Antibody variants against Halobacterial output domain-containing protein from Tumebacillus

Target sequence: MTDTNNSHLDPLLEEEPIDDIDLLLLSWAQMAAIEMIVADEEAMEAKTDLVALLMTDYDVTDITLIERTYEHYEISFRQGGEVKTVRFDTSEVESIYDL

Starting antibody Fv, with heavy (H:) and light (L:) chains each numbered sequentially: VH: EVQLVESGGGLVQPGGSLRLSCAASGFNFSRFSMNWVRQAPGKGLEWVGEIGKKHSGYTTHYAESVKGRFTISRDDSKNSLYLQMNSLKTEDTAVYYCARLFRPSFAGPLLYAVIDPWGQGTTVTVSS VL: DIVMTQTPLSLSVTPGQPASISCKSSQSLESRLGNTFLNWVLQKPGQSPQRLIYEVSNRTSGVPDRFSGSGSGTDFTLKISRVEAEDVGVYYCMQLLSRLTFGQGTKLEIK

The two are predicted to dock like this:
Amino acid sequence: MTDTNNSHLDPLLEEEPIDDIDLLLLSWAQMAAIEMIVADEEAMEAKTDLVALLMTDYDVTDITLIERTYEHYEISFRQGGEVKTVRFDTSEVESIYDL
Amino acid sequence: EVQLVESGGGLVQPGGSLRLSCAASGFNFSRFSMNWVRQAPGKGLEWVGEIGKKHSGYTTHYAESVKGRFTISRDDSKNSLYLQMNSLKTEDTAVYYCARLFRPSFAGPLLYAVIDPWGQGTTVTVSS
Amino acid sequence: DIVMTQTPLSLSVTPGQPASISCKSSQSLESRLGNTFLNWVLQKPGQSPQRLIYEVSNRTSGVPDRFSGSGSGTDFTLKISRVEAEDVGVYYCMQLLSRLTFGQGTKLEIK
């Protein structure tokens, strides 16, 4: 396999997919989903920890939920000066509500 | 760049004491749990203990083999992790690694867990 | 403590051939949130351990796709589809659900 990666935001980039951050961003979205229902200090702290790791280890900043539908959560973020997005299935994110 | 650098290893006699340090840089040290892991010559990895992050109250836990003899501490203002080793035994001979643990939780259960980076290690030899 | 048991403890593999390492835990590594806290680390000769795979199957950035992890509950597998000379070292499974514990390690050598 070549060392070519693709971002889901920019198919012209020739870099490996960013596998590590998808699970971190999913966890972030789950905490954001909790915060839509109730102010929860534990969710806020976990979200803060996730943001800190993403910034330090992956150069990810400006993480924002930009769309929530029946079908997906869309998250935008900045990495290396570039704005990117990722989508997660709403059922996957909101499974956190079953706690 | 996220880095961990251990120091303080050396040769010590059984019953002696030694203090290891781990210098951290490139991340917000106070928001991460930290661990000591050791590896005896020719053997596998063995967890020594952990110290929690500031928000969790800096709680410590130790492997049974070192409990009562080793003490883990940290100084967030110096980005430093420490291992005080007392009453050393020959079986404590090992390379000692510090490692950063990311392990957030919600409603009790963990959300995510990884351990990296690891330091380069510092060698402790306990021998007469 | 959660006991992690690796098999085999040693592998000698002809370059280009597959390798498979089993890891079994003494209890489930799944949380109530559905996440599974099983990582694989690789220690190359003369180096510190480095994270290879997290949460069963997710490769760390820069790890080639010939490495794959699978499993659930208490039974996990690391596979290398085509072993290369750079893959030599000791592979450890480890659990992160509670106090960190490691498998015994599997030493991979080139035949």

All structures and binding effects here come from computation, not measurement.

The first candidate is H:F102V in CDR-H3, where the phenylalanine rests against target D49, L50 and L53. The predicted binding call is a large loss against the parent, meaning the best design so far. The model cannot place this variant reliably. Valine is probably too short to cover that stretch of helix.

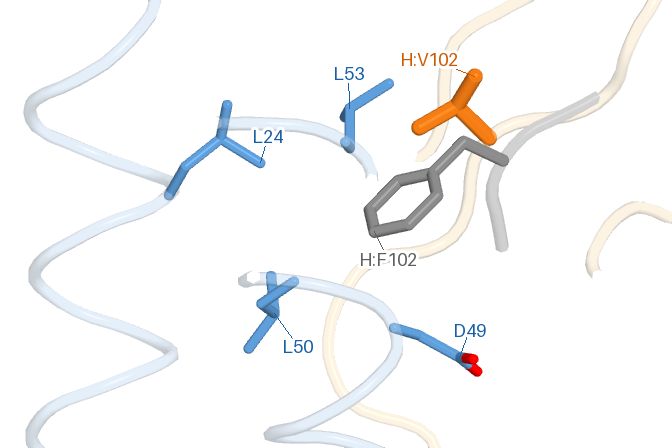
H:F102V is overlaid on the parent's pose near target L24, D49, L50 and L53, with the old side chain gray, the new one orange and target residues blue. Each close-up shows one of several predicted models, with close polar atoms joined by dashes; the text follows the consensus of the predictions, so the two can differ.

H:F32Y changes a CDR-H1 ring that lies against target L53. With this swap, the binder likely ranks far below the parent. No dependable structure emerges, but the added hydroxyl may be hard to accommodate beside a leucine.

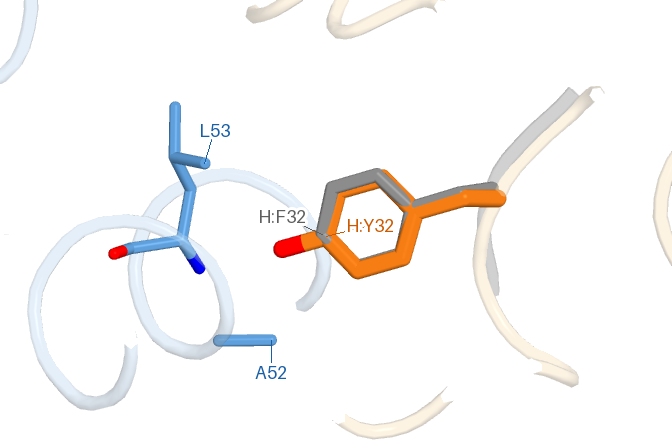
H:F32Y is overlaid on the parent's pose beside target A52 and L53.

L:R59E reverses the charge of a CDR-L2 residue that only grazes target D19 and D20. Under this swap, the interface is expected to become much weaker. The pose is uncertain, though repulsion between glutamate and the two aspartates is a plausible cause.

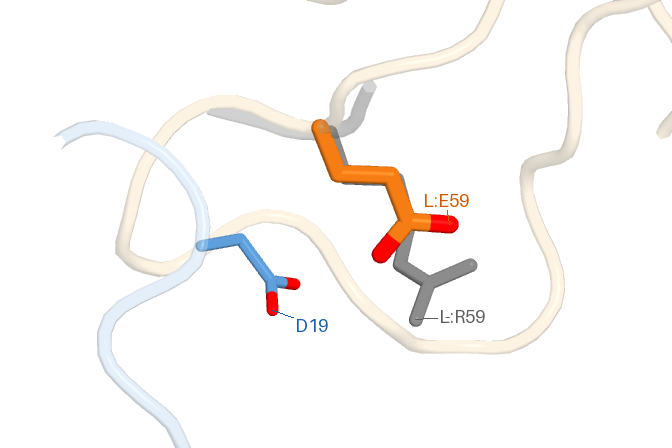
L:R59E is overlaid on the parent's pose near target D19.

H:F102Y adds a hydroxyl to the ring that covers target D49, L50 and L53. The computed call is a large loss in binding, and the new contacts cannot be trusted. Since tyrosine keeps the ring, aromatic character alone seems insufficient. The site may lack either room or a partner for the hydroxyl.

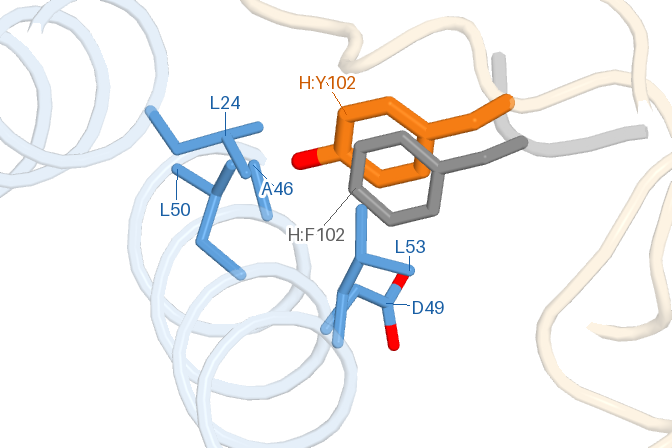
H:F102Y is shown with target L24, A46, D49, L50 and L53.

H:F106Y makes the same chemical change further along CDR-H3, where the ring sits among target M31, I34, E42, A43 and I96. With it, the binder likely ranks far above the parent, and this candidate becomes the new parent.

Tyrosine keeps those neighbors and also reaches D40, in a target loop, with a hydrogen bond. Elsewhere, H:A107 gains contact with target L99, while H:P104 loses contact with target A46. The gain probably comes from giving the hydroxyl a partner while preserving the ring's packing. Notice how much the effect of one added hydroxyl depends on its surroundings.

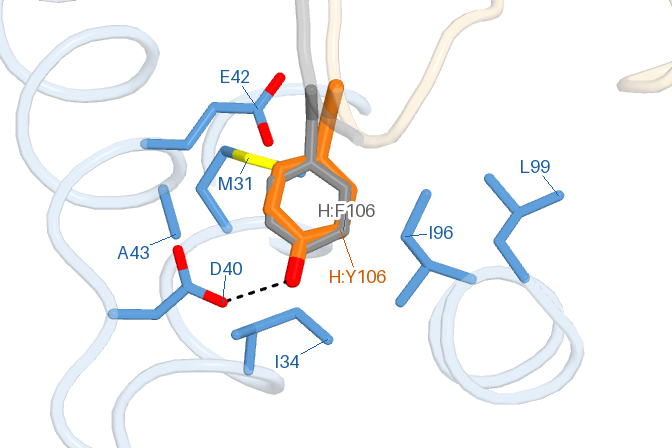
H:F106Y is shown with target M31, I34, D40, E42, A43, I96 and L99.

The next candidate combines H:R31K and H:Y106P. The CDR-H1 arginine forms salt bridges with target E45 and D49 and touches T48, while the tyrosine makes the contacts just described. Under the pair, the interface is predicted to become much weaker, and no reliable pose results. Proline removes the aromatic ring and constrains the backbone, and lysine offers fewer hydrogen bonds than arginine. Either or both could be responsible.

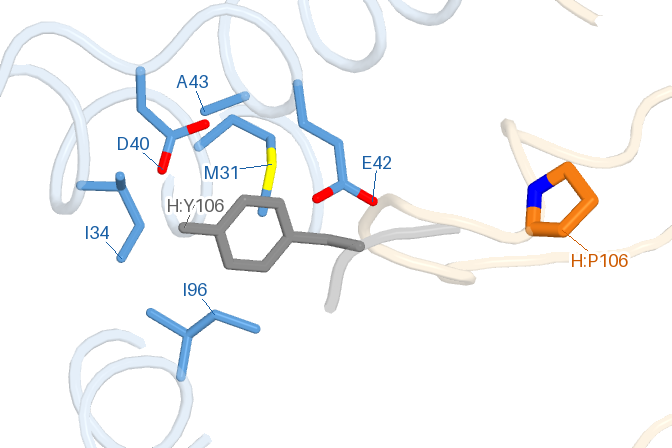
H:Y106P is overlaid on the parent's pose among target M31, I34, D40, E42, A43 and I96.

H:R100N replaces the CDR-H3 arginine that forms a salt bridge with target D57. The predicted binding call is a large loss. The complex is not modelled with confidence, but a short, neutral asparagine cannot keep that bridge. H:D116 also lies near target D57, so removing the positive charge may leave their repulsion unbalanced.

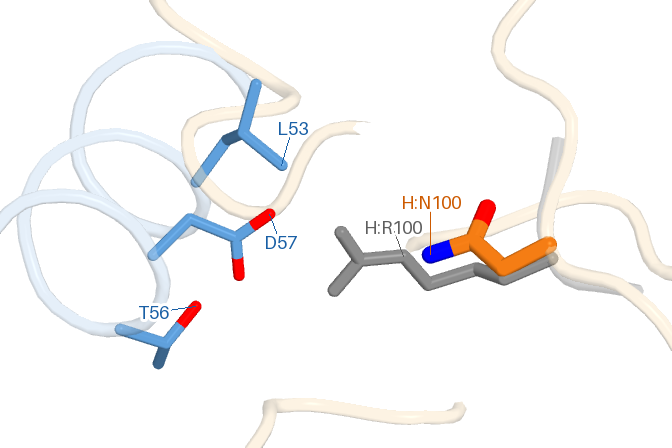
H:R100N is overlaid on the parent's pose near target L53, T56 and D57.

H:N28I alters a CDR-H1 residue with no consistent target contact. With this swap, the binder likely ranks above the parent, so it is carried forward with H:Y106. The isoleucine just brushes target A52. A little nonpolar contact may help, but so light a touch does not fully explain the gain.

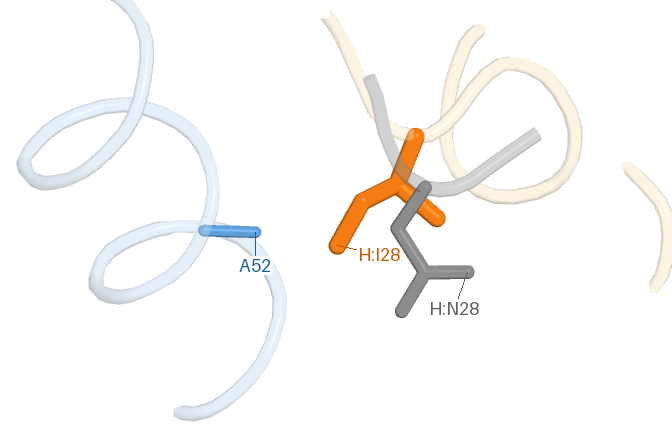
H:N28I is shown beside target A52.

H:F102N puts a small amide in place of the ring against target D49, L50 and L53. Under it, the interface is expected to become much weaker, and the binder's placement is unresolved. Taken with valine and tyrosine, this suggests that the site needs a side chain both large and fully nonpolar.

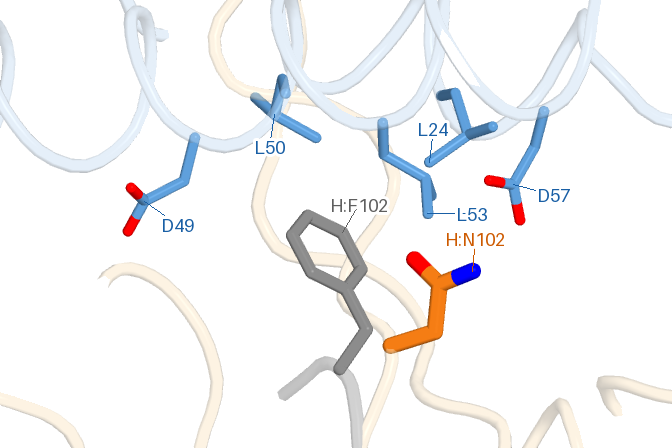
H:F102N is overlaid on the parent's pose near target L24, D49, L50, L53 and D57.

H:R31L exchanges the arginine that bridges target E45 and D49 and leans on T48. The computed binding call is a large loss. There is no trustworthy pose to inspect, but leucine cannot pair with either acid, which is the likely cost.

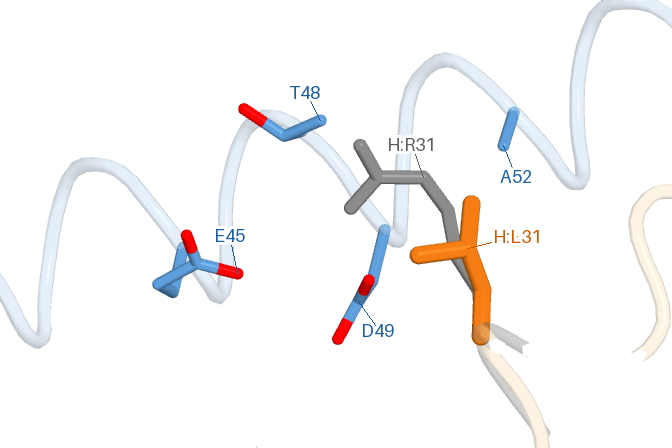
H:R31L is overlaid on the parent's pose near target E45, T48, D49 and A52.

H:H55S and H:S105K come together. The CDR-H2 histidine rests on target E45, and the CDR-H3 serine skims target E42 and A46. With both swaps, the binder likely ranks far below the parent. The model settles on no clear arrangement, so contacts cannot assign the blame. Adding positive charge near an acidic surface is evidently no guarantee of improvement.

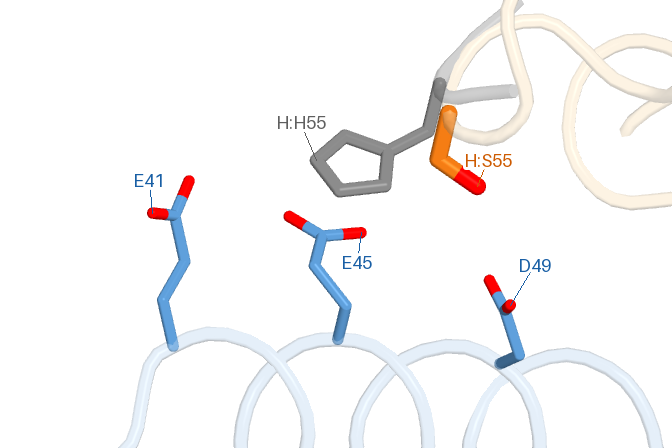
H:H55S is overlaid on the parent's pose near target E41, E45 and D49.

H:Y112F removes the hydroxyl from a CDR-H3 ring lying against target L23 and L24. Under this swap, the interface is predicted to become weaker. Phenylalanine still touches both leucines, so the contacts leave the loss unexplained. The hydroxyl may support the loop or suit the polar surroundings.

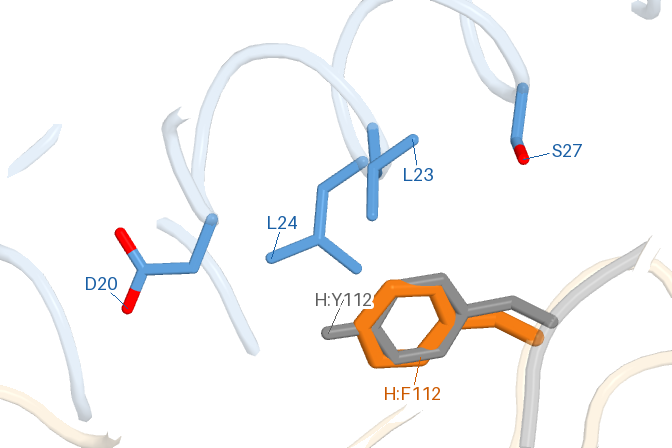
H:Y112F is shown with target D20, L23, L24 and S27.

L:R59H changes the arginine that, in the current parent, only just reaches target D20. The predicted binding call is essentially no change, and the parent stays. Histidine makes a similarly faint contact with target D19. Set beside the glutamate result, this suggests that the position can do without a full positive charge but tolerates a negative one poorly.

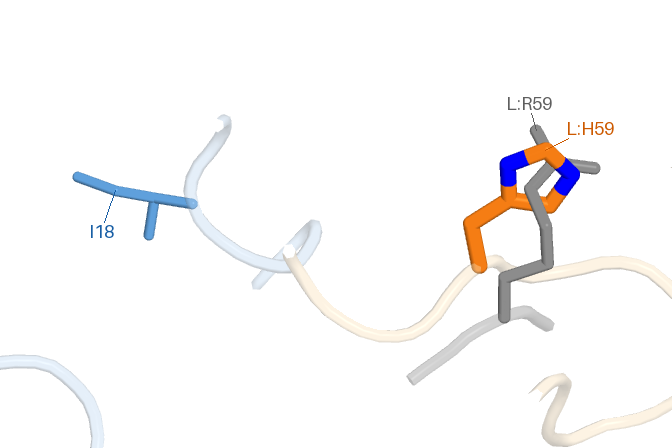
L:R59H is shown near target I18.

H:K53Y replaces the CDR-H2 lysine that forms a salt bridge with target D49. With it, the binder likely ranks far below the parent. Tyrosine lies against D49 and hydrogen-bonds to it, but a neutral partner apparently cannot stand in for the charge pair.

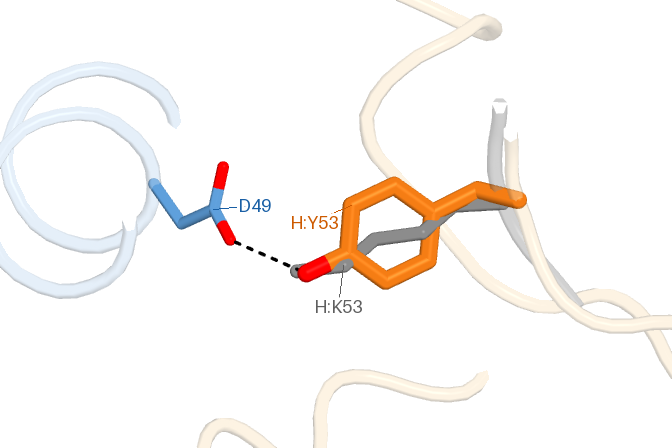
H:K53Y is shown beside target D49.

Another candidate pairs H:H55S with H:A107K. The histidine contacts target E45, while the CDR-H3 alanine touches target L99 and makes a backbone hydrogen bond to target E42. Under these swaps, the interface is expected to become stronger, and both are kept.

Serine stays against E45 and adds a hydrogen bond to it. Lysine keeps the backbone bond and gives up the L99 contact, with no salt bridge seen. The new hydrogen bond, a general attraction to the acidic target, or both may contribute. Neither swap is tested alone, and H:H55S also appears in a losing pair, so neither can take the credit.

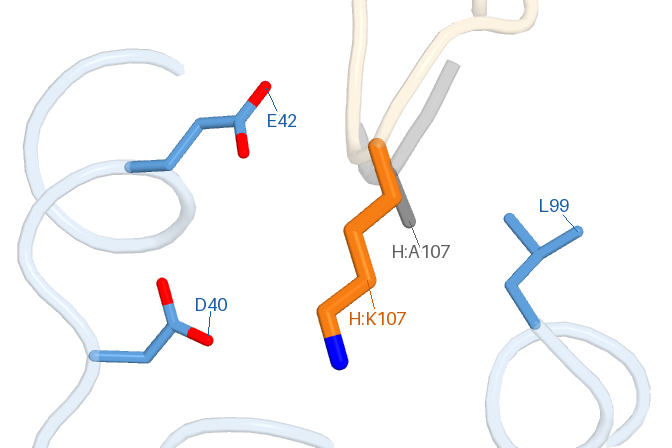
H:A107K is shown with target D40, E42 and L99.

The best design overall carries H:N28I, H:H55S, H:F106Y and H:A107K, with the light chain unchanged. It is predicted to rank far above the start, and its interface is modelled with confidence.

Final sequence: VH: EVQLVESGGGLVQPGGSLRLSCAASGFIFSRFSMNWVRQAPGKGLEWVGEIGKKSSGYTTHYAESVKGRFTISRDDSKNSLYLQMNSLKTEDTAVYYCARLFRPSYKGPLLYAVIDPWGQGTTVTVSS VL: DIVMTQTPLSLSVTPGQPASISCKSSQSLESRLGNTFLNWVLQKPGQSPQRLIYEVSNRTSGVPDRFSGSGSGTDFTLKISRVEAEDVGVYYCMQLLSRLTFGQGTKLEIK

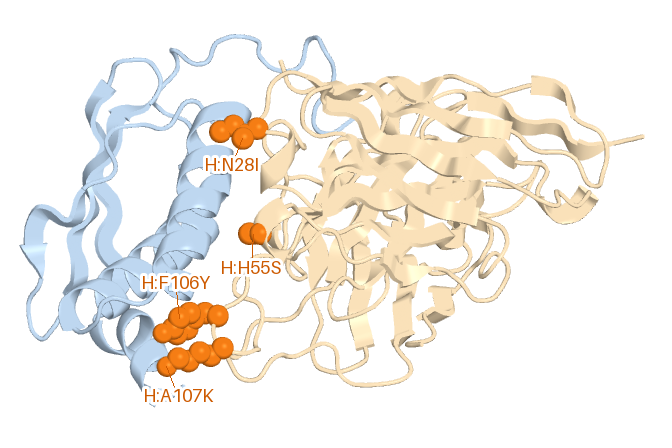
The whole final complex shows the target in pale blue, the binder in pale orange and the side chains that differ from the start as orange spheres.

Against this target, the predictions favor positive side chains that pair directly with its helical acids: H:R31 with E45 and D49, H:K53 with D49, and H:R100 with D57. They also favor rings matched to their sites. Phenylalanine is preferred at H:F32 and H:F102, against target L53. Tyrosine is preferred at H:Y106, where it covers target M31 and I34 and bonds to D40, and at H:Y112, over target L23 and L24. Smaller gains come with nonpolar H:I28 and with the combination of small, polar H:S55 and positive H:K107.

The predictions argue against neutralizing the salt bridges, shrinking H:F102, adding a hydroxyl to either ring beside target L53, or replacing L:R59 with an acid near target D19 and D20.